User: How can a nanobody grip a surface of helices and loops where greasy side chains lie among acids and bases, and burying either charge without a partner is costly? The target is a terminase from metagenomes, possibly a single domain.

Target: MKFKLNEIRLATEGLSEILQKELPVKTAYWLARFLSKVEAENASMEKARMNLIKKHAKKDKEGNPVFILDKDGKSTSQYDIPDMEAFQNEFIELTNEEVEIDFKPIKLEQLGDINLKPIILAKLGKIIEE

Starting nanobody: QVQLVESGGGLVQPGGSLRLSCAASGSPSVIKIMGWYRQAPGKQRELVAHIFYLGATYYADSVKGRFTISRDNAKNTVYLQMNSLKPEDTAVYYCNERSISDWYENGGGSGGSDSWGQGTQVTVSS

Predicted starting complex, target first:
Amino acid sequence: MKFKLNEIRLATEGLSEILQKELPVKTAYWLARFLSKVEAENASMEKARMNLIKKHAKKDKEGNPVFILDKDGKSTSQYDIPDMEAFQNEFIELTNEEVEIDFKPIKLEQLGDINLKPIILAKLGKIIEE
Amino acid sequence: QVQLVESGGGLVQPGGSLRLSCAASGSPSVIKIMGWYRQAPGKQRELVAHIFYLGATYYADSVKGRFTISRDNAKNTVYLQMNSLKPEDTAVYYCNERSISDWYENGGGSGGSDSWGQGTQVTVSS
Repeated sequence: MKFKLNEIRLATEGLSEILQKELPVKTAYWLARFLSKVEAENASMEKARMNLIKKHAKKDKEGNPVFILDKDGKSTSQYDIPDMEAFQNEFIELTNEEVEIDFKPIKLEQLGDINLKPIILAKLGKIIEE
Repeated sequence: QVQLVESGGGLVQPGGSLRLSCAASGSPSVIKIMGWYRQAPGKQRELVAHIFYLGATYYADSVKGRFTISRDNAKNTVYLQMNSLKPEDTAVYYCNERSISDWYENGGGSGGSDSWGQGTQVTVSS
């Protein structure tokens, strides 16, 4: 199947919720196989994201990206990116790149008798089919 | 809720080694990015290293080749092996955990998470 990197991210997010539940063993096996197949793509996307942050963020004397400071002068968890729109446009382009993943979609009934929020199914996307 | 406890800091001479540990307790997600950050006196917190759920790694340029991040998922513990330590490595070291959703919801510009420990002091001096 072809996946955009953003679809892989969303599916990984959906799996983080669903894999905390008790699933039929065959279903759990195939979903764990999907995670194994896409880990390299998720790690590569993080590396590319950090390179975009290095490009767009303010940097200290050693070239390290810096965080925004709060009113007390303490670091927040958000990188200081003066042109956030330019950064976000490049990040969206990154997440629209496609990769081929050898994976057969799981049928909805193969999840068994679990309860899920609709947003979790939407995040899983095309790895689940009716 | 996950709680994070750093340990293994200390005073060491330049060129020395230390191994930091970060123990997570509570109900940690198996699909989390674990990381080490540091904050030197008068400086901002900076990324040191990340490790992904199946072991893929990322390092800041300033520590590549000297530091190694690893994880033991059975113990919910992340390690930072620090070799060839320099005075510039003097800082409080923090571990954290992040979800992949932090990338999506924050427009891609997030560098940390809501789960911070107390930190452990590393001092490199003669």

Model: It has to match shape and polarity together. All structures and binding effects here are computed, not measured. Numbering runs sequentially along each chain; residues marked "target" belong to the terminase, and the rest to the binder. Each step is compared with the working design, the best so far.

User: What does Y58I+S113T do?

Model: In CDR2, Y58 lies against target K47 and M50 and hydrogen-bonds to target K54; in CDR3, S113 grazes target S77. The pair is predicted to be neutral and is not kept. I58 meets target E46 and K47, perhaps offsetting the lost bond, while T113 stays peripheral.

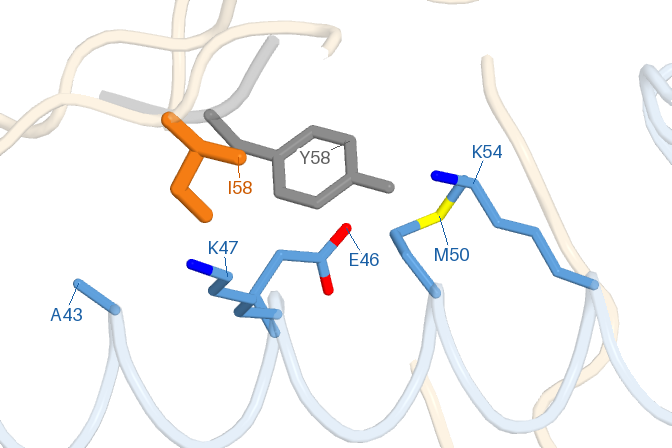
Y58I beside target E46, K47, M50 and K54, with the old side chain gray, the new one orange and target residues blue. Here and below, any dashes link polar atoms that lie close in one sampled model; the discussion ignores those that don't recur across predictions.

User: And Y53F+G111A?

Model: Y53 touches target L35, and G111 forms a backbone hydrogen bond with target S77. Predicted affinity holds level, so the working design stands. F53 adds target T12 and A111 adds target F67 and Y79, contacts that bring no evident benefit.

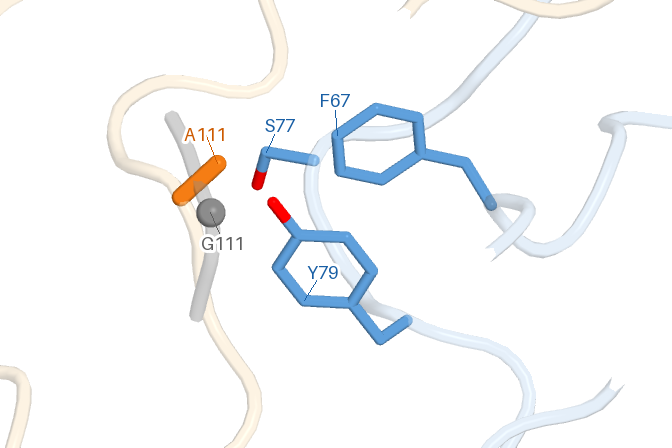
G111A with target F67, S77 and Y79.

User: What about L54P+G109K?

Model: L54 rests on target S36 and E39, its backbone bonding to the latter; G109 pairs with the backbone of target Y79. Predicted affinity falls, and the pair is dropped. Both hydrogen bonds disappear. Proline has no amide hydrogen to donate, and lysine may disfavor a turn that glycine allows.

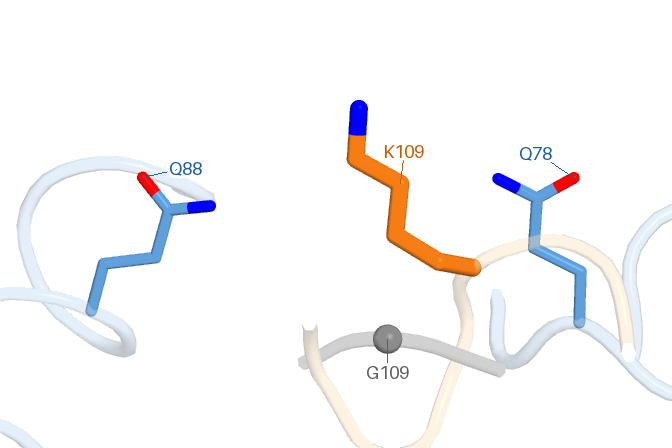
G109K with target Q78 and Q88.

User: How does Y53R+Y58R fare?

Model: These tyrosines contact target L35, K47, M50 and K54. Predicted binding is far weaker, so both stay. The variant has no reliable placement, which leaves repulsion between R58 and the target lysines only a guess.

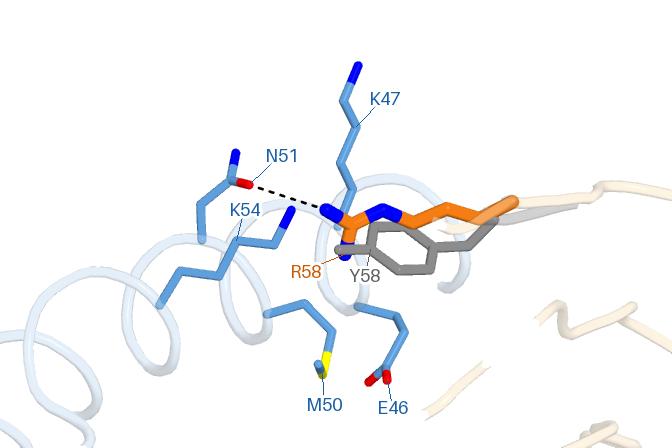
Y58R with target K47, M50 and K54.

User: And Y58R+G112D?

Model: Y58 sits among target K47, M50 and K54, while G112 skims target S77. This step is expected to reduce affinity and is discarded. R58 moves to target A43, D112 finds no lasting partner, and CDR3 loses backbone bonds to target S77 and Y79. Either mutation could be responsible.

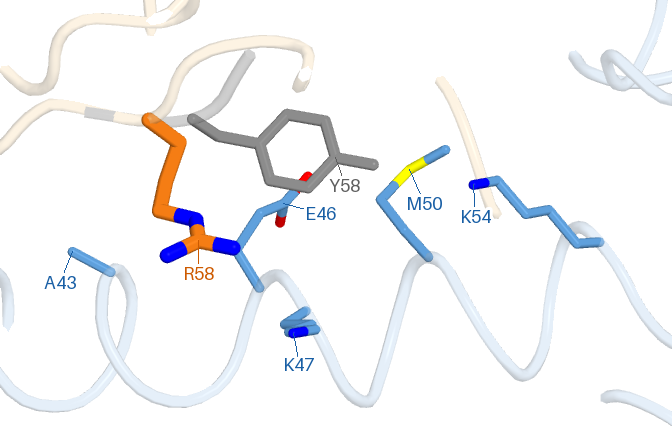
Y58R with target A43, K47 and K54.

User: What happens with I100L+W103R?

Model: I100 contacts target R9 and N42. W103 spreads across target R9, M45, E46, R49 and F91, hydrogen-bonding to the glutamate. Predicted affinity barely moves, and neither mutation is adopted. R103 only brushes target S77, but L100 adds target T12, and Y104 and N106 reach target Q78, possibly compensating.

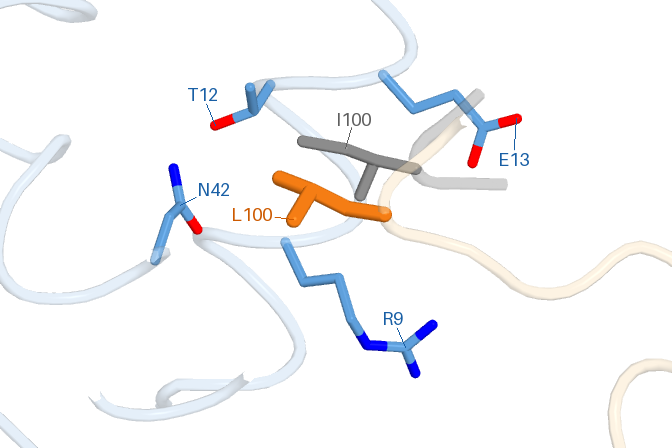
I100L with target R9, T12 and N42.

User: What of I31S+G107P?

Model: I31, in CDR1, leans on target L15, S16 and L35; G107 hardly reaches target F87, Q88 and F91. Predicted affinity rises, making this the working design. P107 settles against target F87 and F91, and its backbone bonds to target R49, although neighboring backbone bonds are lost. S31 makes little contact, but V30 takes over target S16 and L35. Proline may stiffen the loop while covering aromatic rings, though its effect is not isolated.

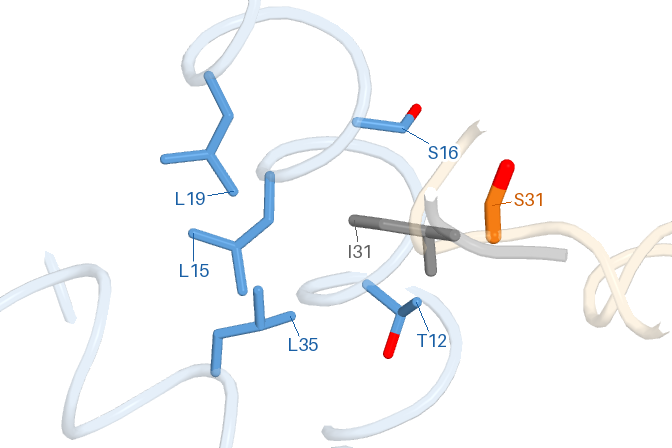
I31S with target L15, S16 and L35.

User: How about F52P+Y53R+Y58R?

Model: F52 covers target E39, N42, A43 and E46, the Y53 backbone bonds to target E39, and Y58 touches target K47. The trio is predicted to be strongly deleterious and is rejected. No dependable binding geometry emerges; removing three aromatic rings and constraining the backbone plausibly disrupts CDR2.

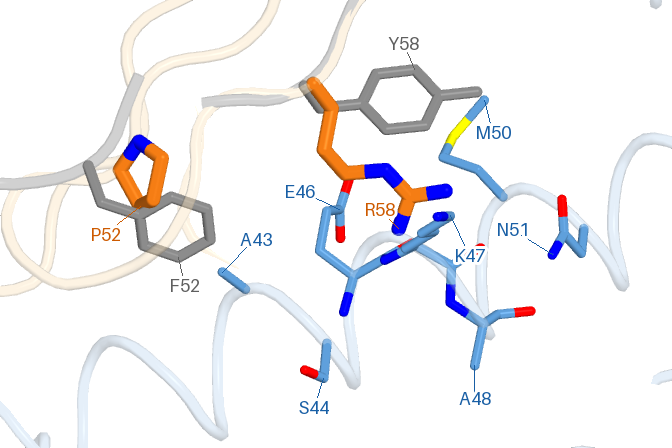
F52P+Y58R with target A43, E46, K47 and M50.

User: And V30I+Y58V+S110W?

Model: V30 contacts target L15, S16, L19 and L35, and Y58 target K47. S110 lies against target F67 and Y79 and bonds to target S77. Predicted binding is about equal, so nothing carries forward. I30 loses target L19, V58 adds target E46 and M50, and W110 keeps the backbone pairing without the aromatic contacts. Gains and losses may cancel.

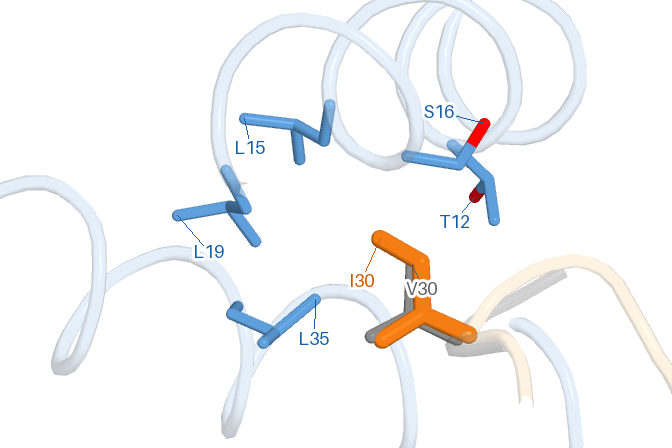
V30I with target L15, S16, L19 and L35.

User: What does S29E+S110T do?

Model: S29 grazes target S16, and S110 engages target F67, S77 and Y79. Affinity is expected to stay similar, leaving the working design unchanged. E29 remains at the fringe, and T110 preserves the backbone bond to target S77, which may matter more than the side chain.

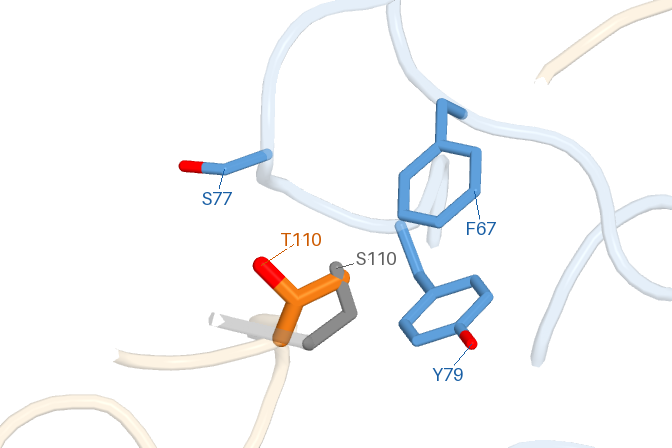
S110T with target F67, S77 and Y79.

User: And Y53H+N106I?

Model: Y53 bonds through its backbone to target E39, and N106 hydrogen-bonds to target Q78. This step is predicted to be neutral and is set aside. H53 keeps the backbone bond, while I106 rests against target Q78, apparently an even trade.

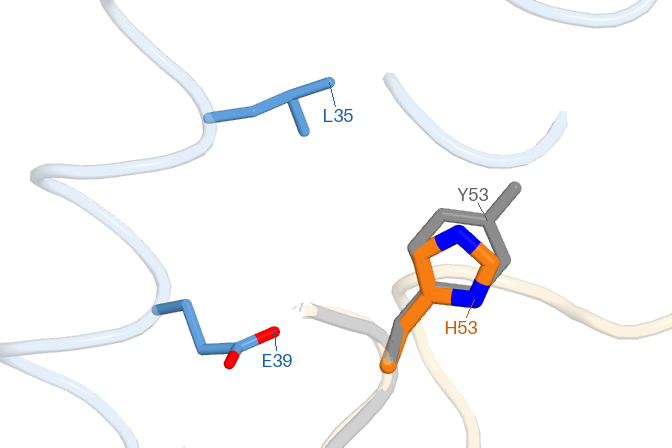
Y53H with target L35 and E39.

User: What about I100L+W103R+S110G?

Model: I100 touches target R9 and N42; W103 now contacts target N42, M45, E46 and R49; S110 meets target F67, S77 and Y79. The combination is predicted to boost binding, and all three are kept. L100 adds target T12, R103 forms a salt bridge with target E46 despite nearby target R49, and G110 retains the backbone pairing. Y104 gains target L5 and M45, perhaps using room the tryptophan vacates. Since I100L+W103R is neutral in the starting design, the benefit may depend on S110G or the earlier I31S+G107P.

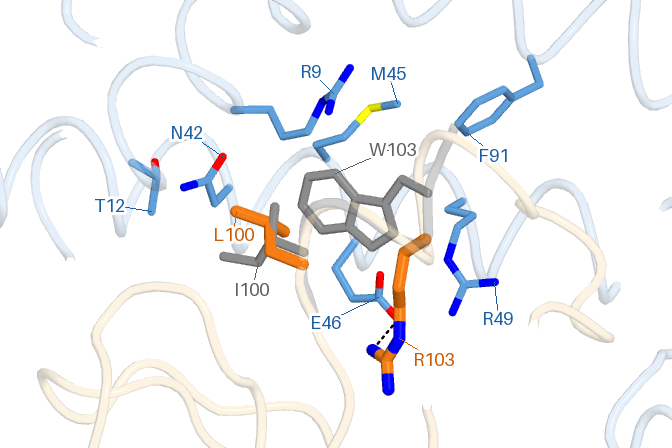
W103R+I100L with target T12, N42, E46 and R49.

User: How does S31T+F52Y+L100V fare?

Model: S31 skims target T12, E13 and S16; F52 covers target E39, N42, A43 and E46; L100 fits against target R9, T12 and N42. Predicted affinity falls sharply, and none is retained. T31 touches target T12, Y52 trades target E46 for a bond to the backbone of target N42, and V100 nearly loses contact. Valine may be too short, or the added hydroxyl may displace the ring at 52.

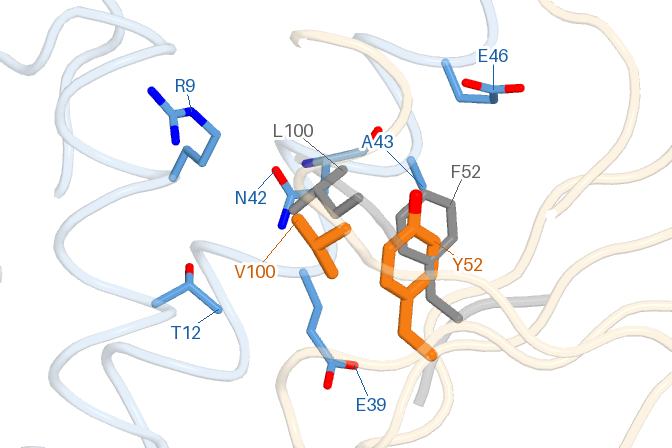
F52Y+L100V with target R9, T12, N42 and E46.

User: And S31E+Y53H?

Model: S31 lies loosely beside target T12, E13 and S16, and the Y53 backbone bonds to target E39. Predicted binding is much weaker, so the pair is dropped. E31 presses on target S16, while H53 keeps its bond. Given the earlier tolerance of Y53H, suspicion falls on placing an acid near target E13.

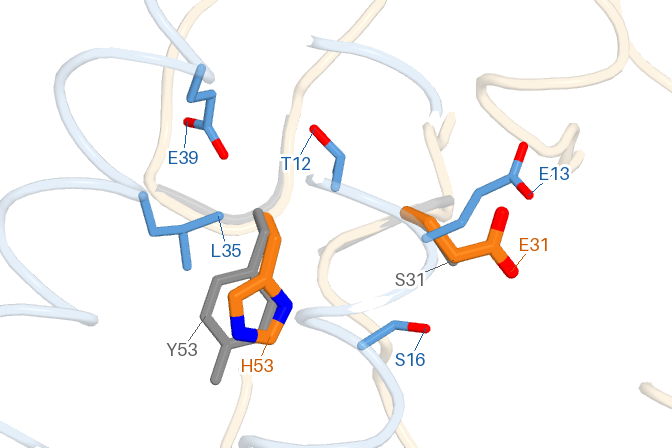
S31E+Y53H with target E13, S16 and E39.

User: What happens with Y53P+Y58H+D114S?

Model: Y53 bonds to target E39, Y58 touches target K47 and bonds to target K54, and D114 brushes target S77. The set is expected to reduce affinity greatly and is discarded. P53 and H58 both lose those hydrogen bonds, probably loosening CDR2, while S114 remains marginal.

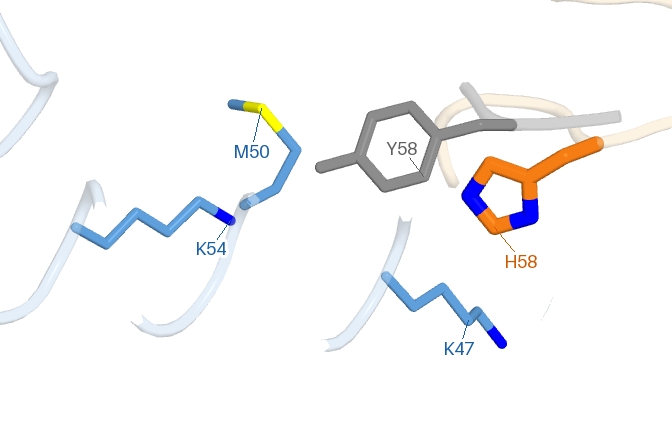
Y58H with target K47, M50 and K54.

User: What of S101R+P107Y?

Model: S101 hydrogen-bonds to target E13; P107 sits on target F87 and F91 and bonds to target R49. These mutations are predicted to diminish binding and are not kept. R101 touches target E13 but approaches target K123, Y107 moves to target Q88, and Y104 loses target L5. Charge repulsion and a reshaped loop could both contribute.

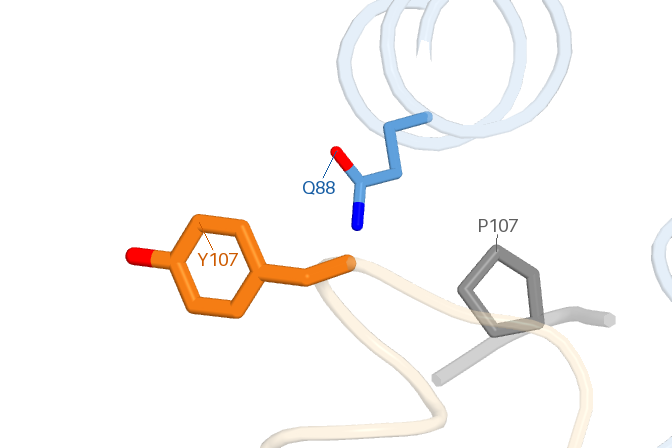
P107Y with target Q88.

User: And I33L+R98G?

Model: Neither I33 nor R98 has a persistent target contact in the working design. The pair is predicted to be beneficial and carries forward. L33 reaches target E46 and framework Q44 gains target S75, while G98 has no stable partner. Leucine may fit better, or removing arginine may ease repulsion near R103 and target R49.

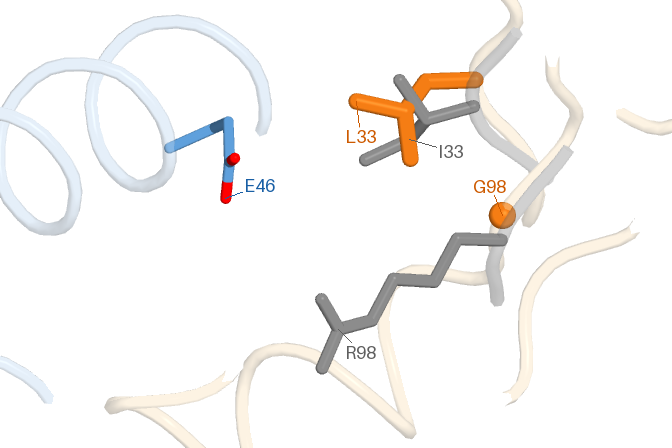
I33L+R98G with target E46.

User: How about G55D+Y104K+G109A?

Model: The backbones of G55 and G109 bond to target E39 and R49, respectively. Y104 nestles among target L5, N6, R9, M45, F91 and T95. Predicted affinity falls steeply, so the working design stands. The binder shifts: D55 scarcely meets target E39, K104 has no steady contact, and A109 moves to target Y79, M84 and F87. Losing the buried ring is a likely cause, perhaps compounded by putting two acids together.

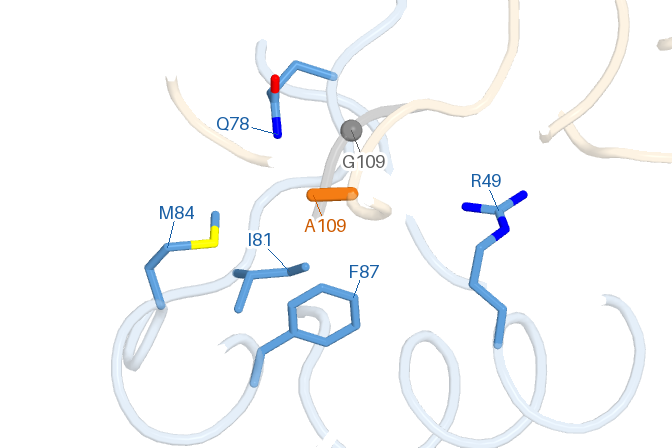
G109A with target R49, M84 and F87.

User: Which design comes out best?

Model: The one carrying I31S+I33L+R98G+I100L+W103R+G107P+S110G. Its predicted binding is far stronger than at the start, and its interface is confidently modelled.

Final sequence: QVQLVESGGGLVQPGGSLRLSCAASGSPSVSKLMGWYRQAPGKQRELVAHIFYLGATYYADSVKGRFTISRDNAKNTVYLQMNSLKPEDTAVYYCNEGSLSDRYENPGGGGGSDSWGQGTQVTVSS

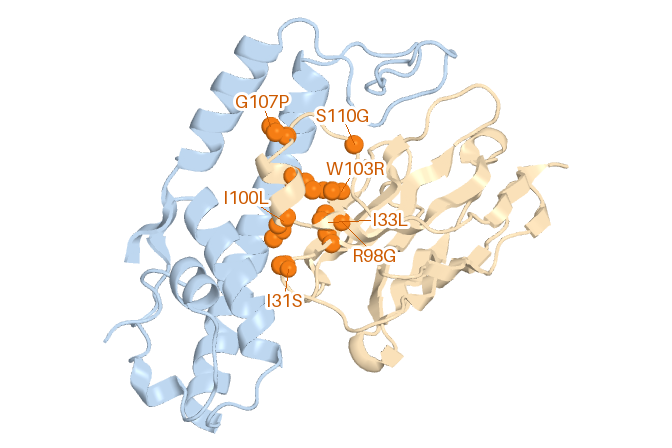
The whole final complex, with the target pale blue, the binder pale orange and side chains that differ from the start as orange spheres.

User: What does this target want from a binder?

Model: The predictions favor nonpolar side chains fitted against its helices: V30 at target L35, L33 and F52 at target E46, L100 at target T12 and N42, Y104 among target L5, M45 and F91, and P107 on target F87 and F91. Backbone hydrogen bonds tie residues 53–56 to target E39 and glycines 108–110 to target R49 and S77–Y79. Framework residues 43–46 add a salt bridge to target E62 and contacts along that loop.

Because the mutations come in groups, individual preferences remain inferences. Positions 53, 58 and 110 tolerate several uncharged replacements, and 103 accepts arginine. The predictions disfavor proline at 52–54, arginine at 58, acids at 31 or 55 near target glutamates, and combinations that shorten L100 or replace the rings of Y104 or P107.